# Designing a minibinder for an EthD domain-containing protein

The target is an EthD domain-containing protein from Kroppenstedtia.

Target sequence: MFKTVGIYKSMNNPRDFEKFYISEFMPRMLRLPGVIEMKISKLTPTQLPNQDSDLQEINLIVETYYESADTLKQLMTTEEGQKIASLLVSQGQEKVGAFVAQEYKVQNVRQLKENHDC

Starting binder: SSSDDEIEFLEMMQTVLEIVMLFLKVVLKILKKARKKVEEEIRKGGDNDDLKRKLRMLEKMKREVLRMMRYVEEEMRELKREKRERKEQ

Co-folded model of the target and the binder:
């Protein structure tokens, strides 16, 4: 499954960006054809002494799942897709990384069945 | 086959570079809008050092985005060349 990964560090107003992302950006993205799922992870530092000091500043990981890489490409050629991308760029200037990824998933099928049979 | 897998990898990389180019074009559009807004503030009688500093910063950011776009274009050309070579084998 194809996805994008955005990594953000501490911001002057981290709650404002999180509110924007959840309440404005994610709903607009999820209406686009071929956007499957979005996840936002708020990170808490573990205080492990061996971590790189730059990693301690990271506080958000955001993920967007697409049907394919071509789906994302097509969305970026559209006026609506470009407008939504412009909305994000105008808000976030503290992104430390952006990645595309092919996700490989292995699950415990036995545990998933038990959760469904509640 | 392993040759088909290599071509698929190169095609994925090409698609990723095209996505990066489209994103850089969005950034460039935002920088152009920001520059126009600062220029309007200067015309309205706000010719001060803060506005001039913003204008220089926006021009620097524009040059950096254009430099990145040129690098991505060169990488796409190299990728196309590598794809042709593998298909001829």
């Amino acid at each position: 499954m194809f996805k994008t990964v955005g990594i953000y560090k501490s911001m002057n107003n981290p709650r404002d960006f999180e509110k924007f992302y959840i309440s404005e950006f994610m709903p607009r993205m999820l209406r686009l054809p071929g956007v499957i799922e979005m996840k936002i992870s708020k990170l808490t530092p573990t205080q492990l002494p061996n971590q790189d000091s730059d990693l301690q500043e990271i506080n958000l990981i955001v993920e967007t799942y697409y049907e394919s890489a071509d789906t994302l490409k097509q969305l970026m050629t559209t006026e609506e897709g470009q407008k939504i991308a412009s909305l994000l760029v105008s808000q976030g200037q503290e992104k430390v990384g952006a990645f595309v990824a092919q996700e490989y998933k292995v699950q415990n099928v036995r545990q998933l069945k038990e959760n469904h049979d509640c | 086959s392993s040759s088909d897998d290599e071509i698929e990898f190169l095609e994925m990389m090409q698609t990723v570079l095209e996505i990066v180019m489209l994103f850089l074009k969005v950034v460039l559009k935002i920088l152009k809008k920001a520059r126009k807004k600062v220029e309007e503030e200067i015309r309205k009688g706000g010719d001060n050092d803060d506005l001039k500093r913003k204008l220089r910063m926006l021009e620097k950011m524009k040059r950096e985005v254009l430099r990145m776009m040129r690098y991505v274009e060169e990488e796409m050309r190299e990728l196309k060349r590598e794809k042709r070579e593998r298909k001829e084998q």

All structures and outcomes here are computed predictions, and none has been tested by experiment.

1. How does V16E+L22Q compare with the starting design, our first incumbent? Prediction: it probably falls far short. In the binder's first helix, V16 rests against target V100, and L22 against target M76 and T77. The variant cannot be placed reliably on the target, plausibly because a charge and a polar amide are costly to bury where greasy side chains sat.

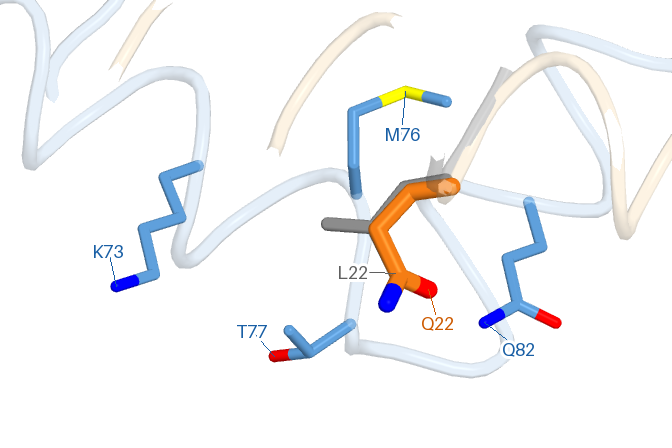
L22Q laid onto the incumbent's pose, with the old side chain gray, the new one orange, and target K73, M76, T77 and Q82 blue. In every panel, a dashed line is a polar contact in that particular model; some don't hold up in repeat predictions, and the text doesn't count them.

2. What is the effect of F23L+V27A on binding? Prediction: strongly negative. Binder F23 and V27, a helical turn apart, both lean on target V89. Their replacements are still hydrophobic, yet no dependable binding position emerges, which suggests that this patch needs bulk as well.

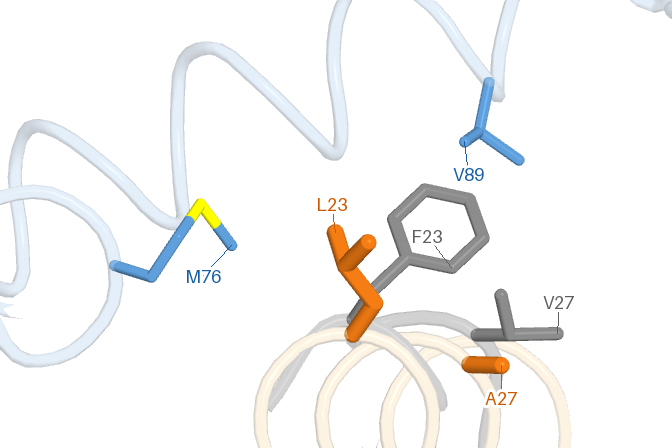
F23L+V27A beside target M76 and V89.

3. Should L22T+I30Y be adopted or avoided? Prediction: avoided, as binding drops. At binder position 22, the shorter threonine keeps target M76 but loses T77. At position 30, the large tyrosine keeps target V89 but trades S86 for S90. Either change could loosen the fit.

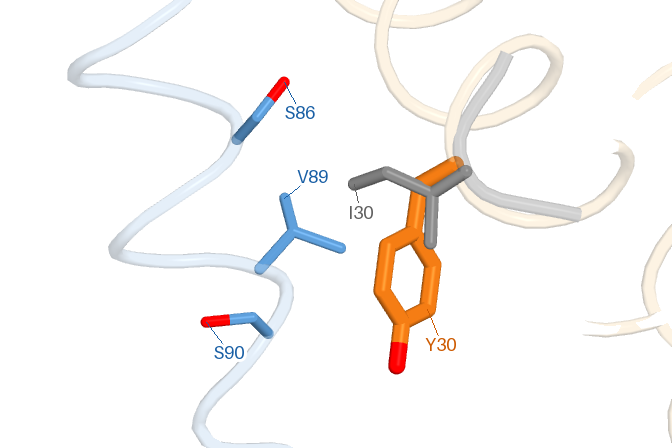
I30Y beside target S86, V89 and S90.

4. Would L22K+V26W be a gain or a loss for binding? Prediction: a large loss. Binder V26 nestles among target Q82, A85 and S86, where tryptophan may not fit, and L22K brings a charge toward target M76. The variant's placement is too uncertain to confirm either explanation.

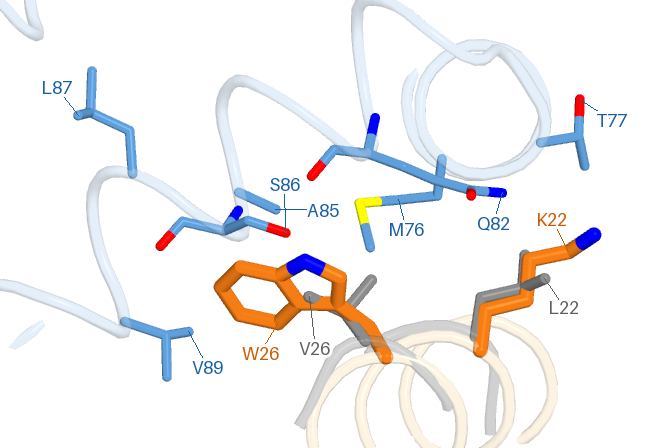
L22K+V26W laid onto the incumbent's pose, with target residues including M76, Q82, A85 and S86.

5. Is M12L+L17G better than, worse than or the same as the incumbent? Prediction: better, and it becomes the incumbent. Binder M12 touches target F2 and A69, whereas L12 keeps only F2. Position 17 has no lasting target contact before or after. Leucine is less flexible than methionine, which might help, but glycine usually destabilizes a helix, and the contacts do not explain the gain.

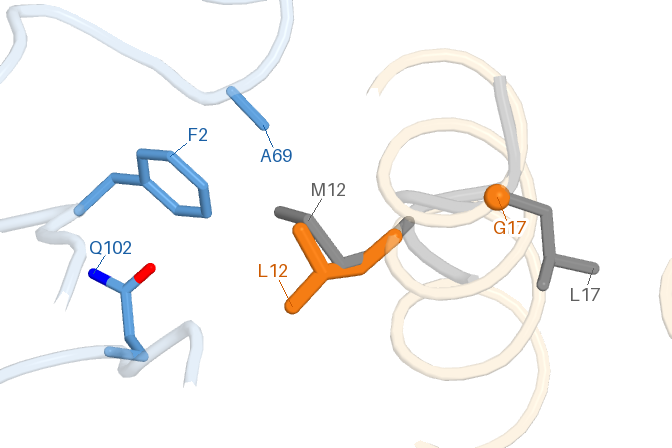
M12L+L17G with target F2, A69 and Q102.

6. How does N48V+R84L fare against the incumbent? Prediction: it probably matches it, and is not kept. Binder position 48 lies in a loop and 84 in the second helix, and neither engages the target in either form. Elsewhere, binder K29 gains a hydrogen bond to target Q82, without evident benefit.

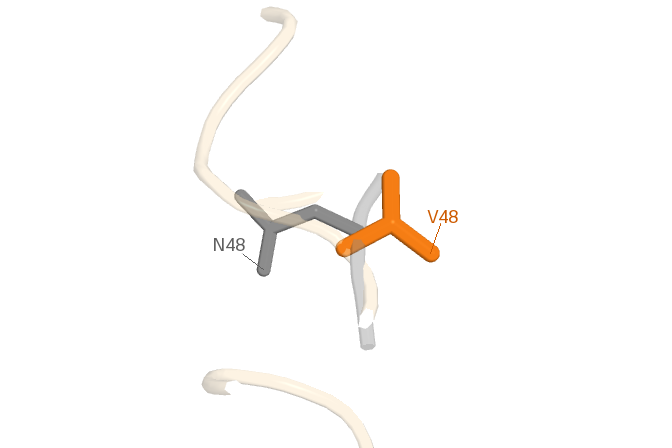
N48V, with no target residue close enough to draw.

7. What does E18D+L22K do to binding? Prediction: the effect is strongly negative. Binder E18 lies against target K73 and forms a salt bridge with it. Aspartate keeps the charge but shortens the reach, while L22K again puts a charge where leucine met target M76 and T77. Either might explain why the variant finds no convincing position.

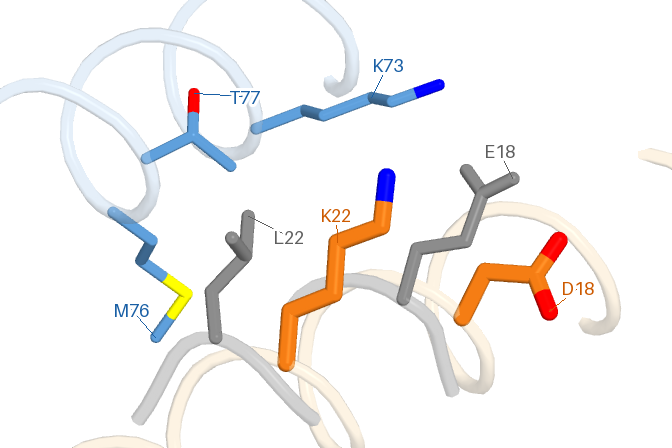
E18D+L22K beside target K73, M76 and T77.

8. Is I19F+V26A one to take or to leave? Prediction: leave it, as binding falls sharply. Binder I19 fits against target L72 and K73, where an aromatic ring may crowd the helix. Alanine at 26 may leave a gap beside target A85. With no reliable complex to inspect, both remain inferences.

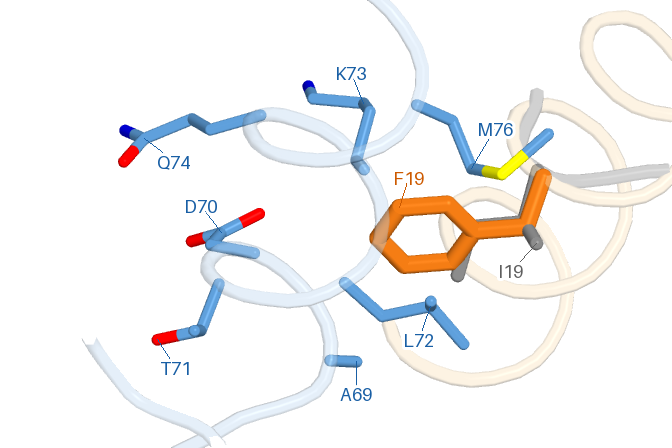
I19F laid onto the incumbent's pose, with target residues including A69, L72, K73 and M76.

9. Would binding gain or lose from I30V+R67E? Prediction: it gains, and this variant becomes the incumbent. Binder V30 touches target S86 and V89 as isoleucine did, with one carbon fewer. Position 67, in the second helix, reverses its charge without steadily touching the target. Binder K29 gains a hydrogen bond to target Q82, but that also occurs in variant 6, so the contacts leave the cause open.

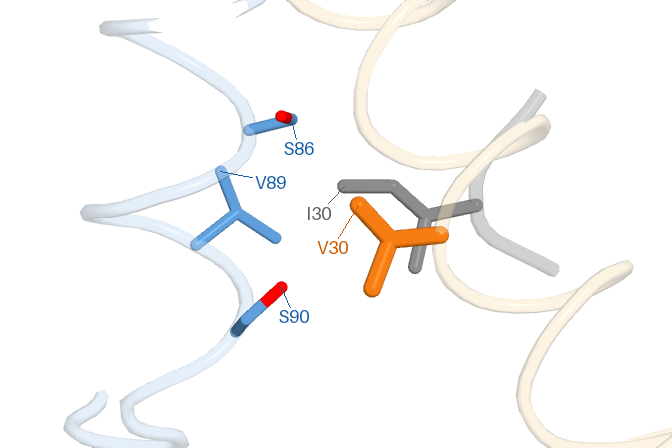
I30V beside target S86, V89 and S90.

10. Is D5K+V38T better, worse or the same for binding? Prediction: about the same, so the incumbent stays. Both positions belong to the binder's first helix but make no regular target contact before or after. That may be why a reversed charge and an added hydroxyl matter little.

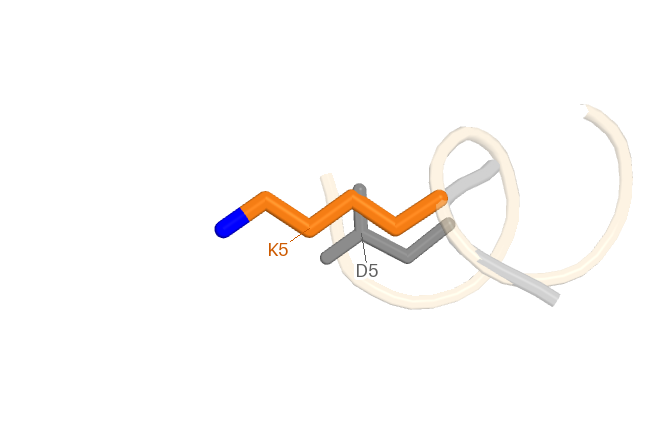
D5K, with no target residue in drawing range.

11. How does V16I+E41R measure up to the incumbent? Prediction: it probably performs similarly, and is set aside. Binder I16 meets target V100 as valine did, suggesting room for a slightly larger hydrophobic group. Position 41 stays outside the interface with either charge.

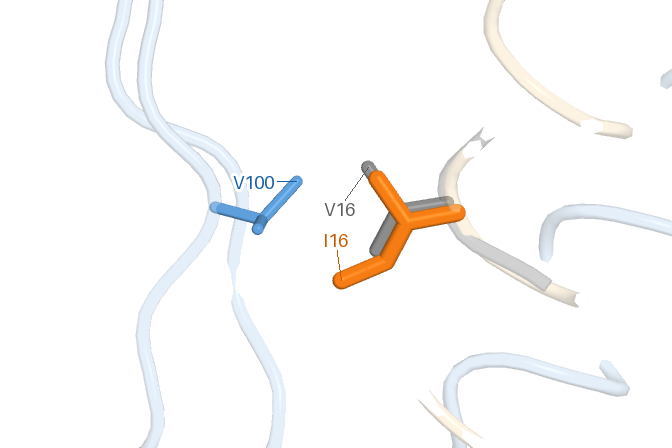
V16I beside target V100.

12. What effect does E18S+L22V have on binding? Prediction: a strongly negative one. Binder S18 still touches target K73 but cannot form the salt bridge. Binder V22 keeps target M76 and exchanges T77 for Q82. The lost charge pair and the altered packing are both plausible causes, and this variant cannot separate them.

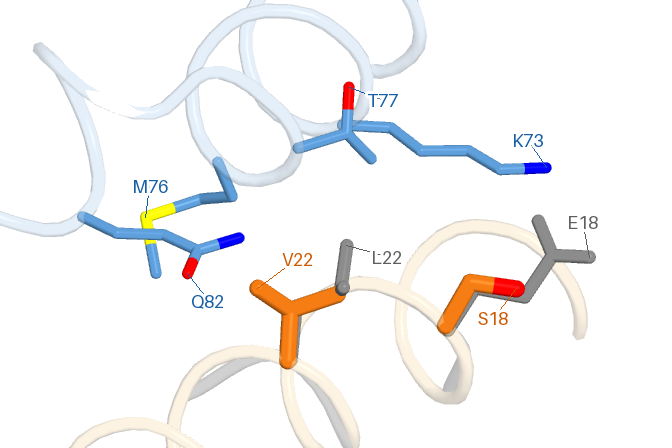
E18S+L22V beside target K73, M76, T77 and Q82.

13. Should E18Q+V30I be kept or avoided? Prediction: avoided, as binding drops steeply. The variant has no trustworthy placement. V30I restores the binder's starting residue, which sat against target S86 and V89 in earlier designs. Suspicion therefore falls on E18Q, which removes the charge paired with target K73, although undoing part of variant 9 may also contribute.

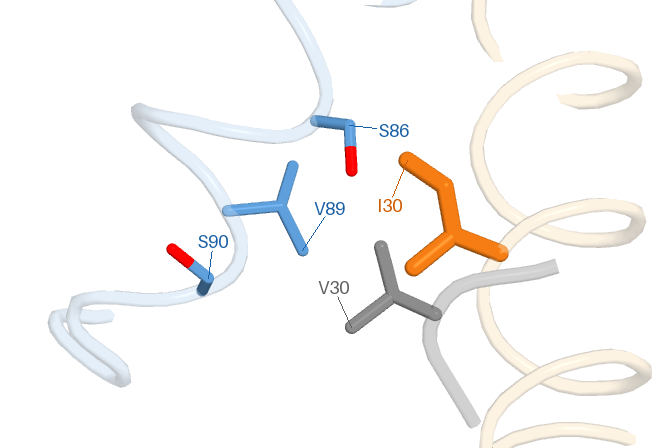
V30I beside target S86, V89 and S90.

14. Would E41R+M57R be a gain or a loss? Prediction: neither, and the incumbent remains. These changes add an arginine to each binder helix. Neither old nor new side chains hold on to the target, so the extra positive charge presumably lies too far away to matter.

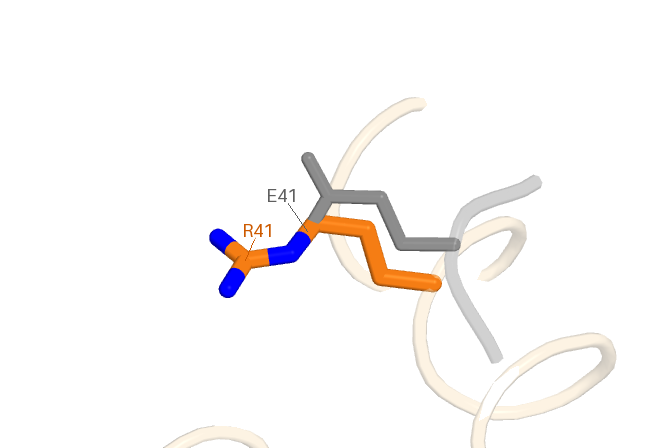
E41R, with no target residue near enough to show.

15. Does I42R+D50R bind better, worse or the same? Prediction: about the same, and it is not carried forward. Binder position 42, in the first helix, and 50, in the second, stay clear of steady target contact. Here too, added positive charge appears to be tolerated outside the interface.

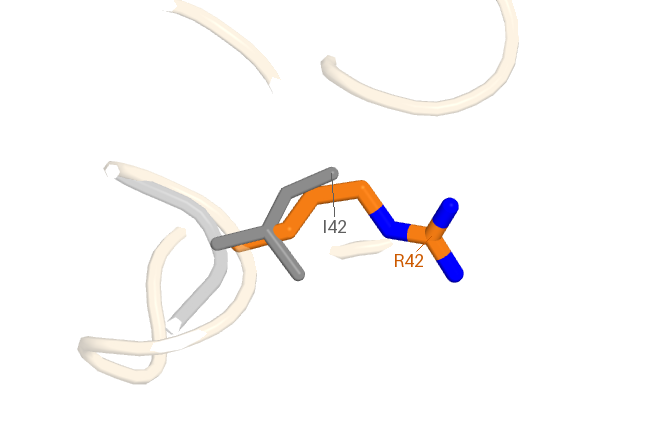
I42R, with no target residue close enough to appear.

16. How does F23L+V26K compare with the incumbent? Prediction: it probably does far worse. In the incumbent, F23 spans target M76 and V89, while V26 sits against target Q82, A85 and S86. The variant settles into no clear position, perhaps because leucine covers less surface than the ring and lysine is too long and charged for valine's site.

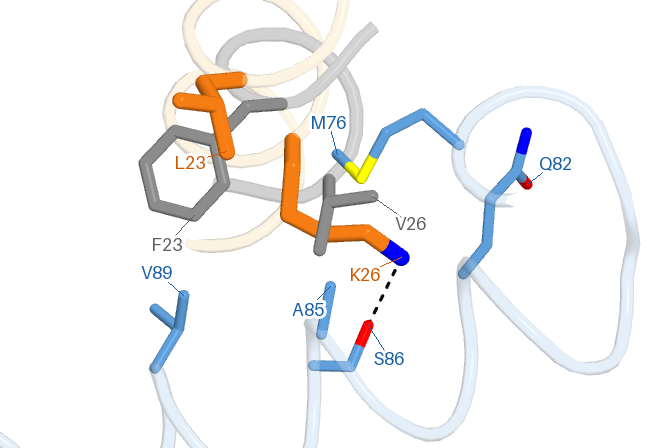
F23L+V26K beside target M76, Q82, A85, S86 and V89.

17. What is the effect of V16I+K60R on binding? Prediction: neutral, so the incumbent stands. Isoleucine at binder position 16 again preserves the contact with target V100. K60R keeps a positive charge in the second helix, outside the interface.

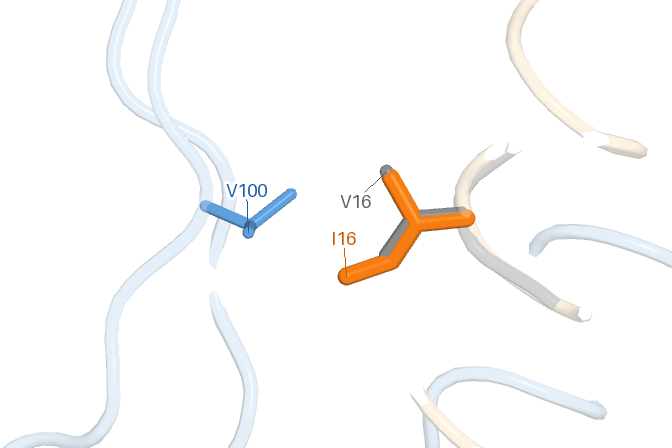
V16I next to target V100.

18. Should T15E+L22S be taken up or passed over? Prediction: passed over, as binding weakens greatly. Binder T15 lies against target A69 and K73. Glutamate could in principle pair with that lysine, but might be repelled by target D70, while serine at 22 gives up leucine's hydrophobic bulk. The modelled complex is too uncertain to tell which matters.

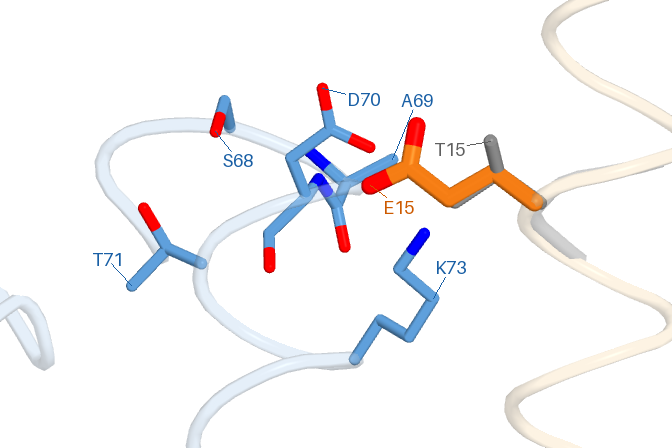
T15E laid onto the incumbent's pose, with target S68, A69, D70, T71 and K73.

19. Is E18R+I19H a gain or a loss for binding? Prediction: a large loss. Binder R18 would face target K73 with a like charge, and H19 would put a polar ring where isoleucine met target L72 and K73. Either could account for the lack of a credible placement.

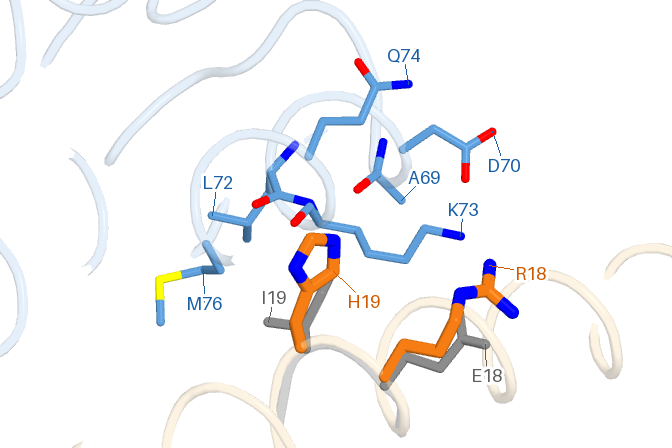
E18R+I19H laid onto the incumbent's pose, with target residues including D70, L72, K73 and M76.

The best design overall is variant 9, which carries M12L+L17G+I30V+R67E. It is predicted to be far better than the start, and its interface is modelled with confidence.

Final binder: SSSDDEIEFLELMQTVGEIVMLFLKVVLKVLKKARKKVEEEIRKGGDNDDLKRKLRMLEKMKREVLEMMRYVEEEMRELKREKRERKEQ

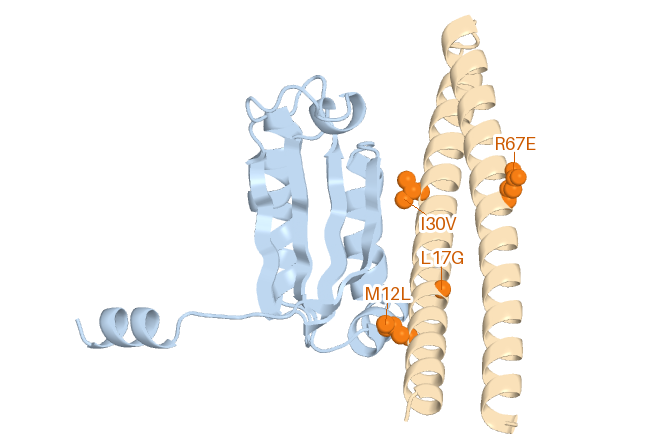
The whole final complex, with the target pale blue, the binder pale orange, and side chains that differ from the start as orange spheres.

What does this target want from a binder? The predictions favor a mostly hydrophobic helical face with closely fitted side chains. Binder T15 meets target A69 and K73, valine or isoleucine at 16 meets target V100, and I19 meets target L72 and K73. Binder L22 and the aromatic F23 cover target M76, with F23 also reaching V89. Compact valines at 26, 27 and 30 line the target helix from Q82 to V89. Among polar contacts, the predictions favor glutamate at 18 for its salt bridge to target K73; the value of binder K29's hydrogen bond to target Q82 is less clear.

The predictions disfavor adding charged or polar groups to this face, greatly changing its side-chain sizes, or replacing E18 or L22. Every variant pairs two changes, so these preferences for individual positions are inferences. Variants confined to positions outside the interface leave predicted binding about the same.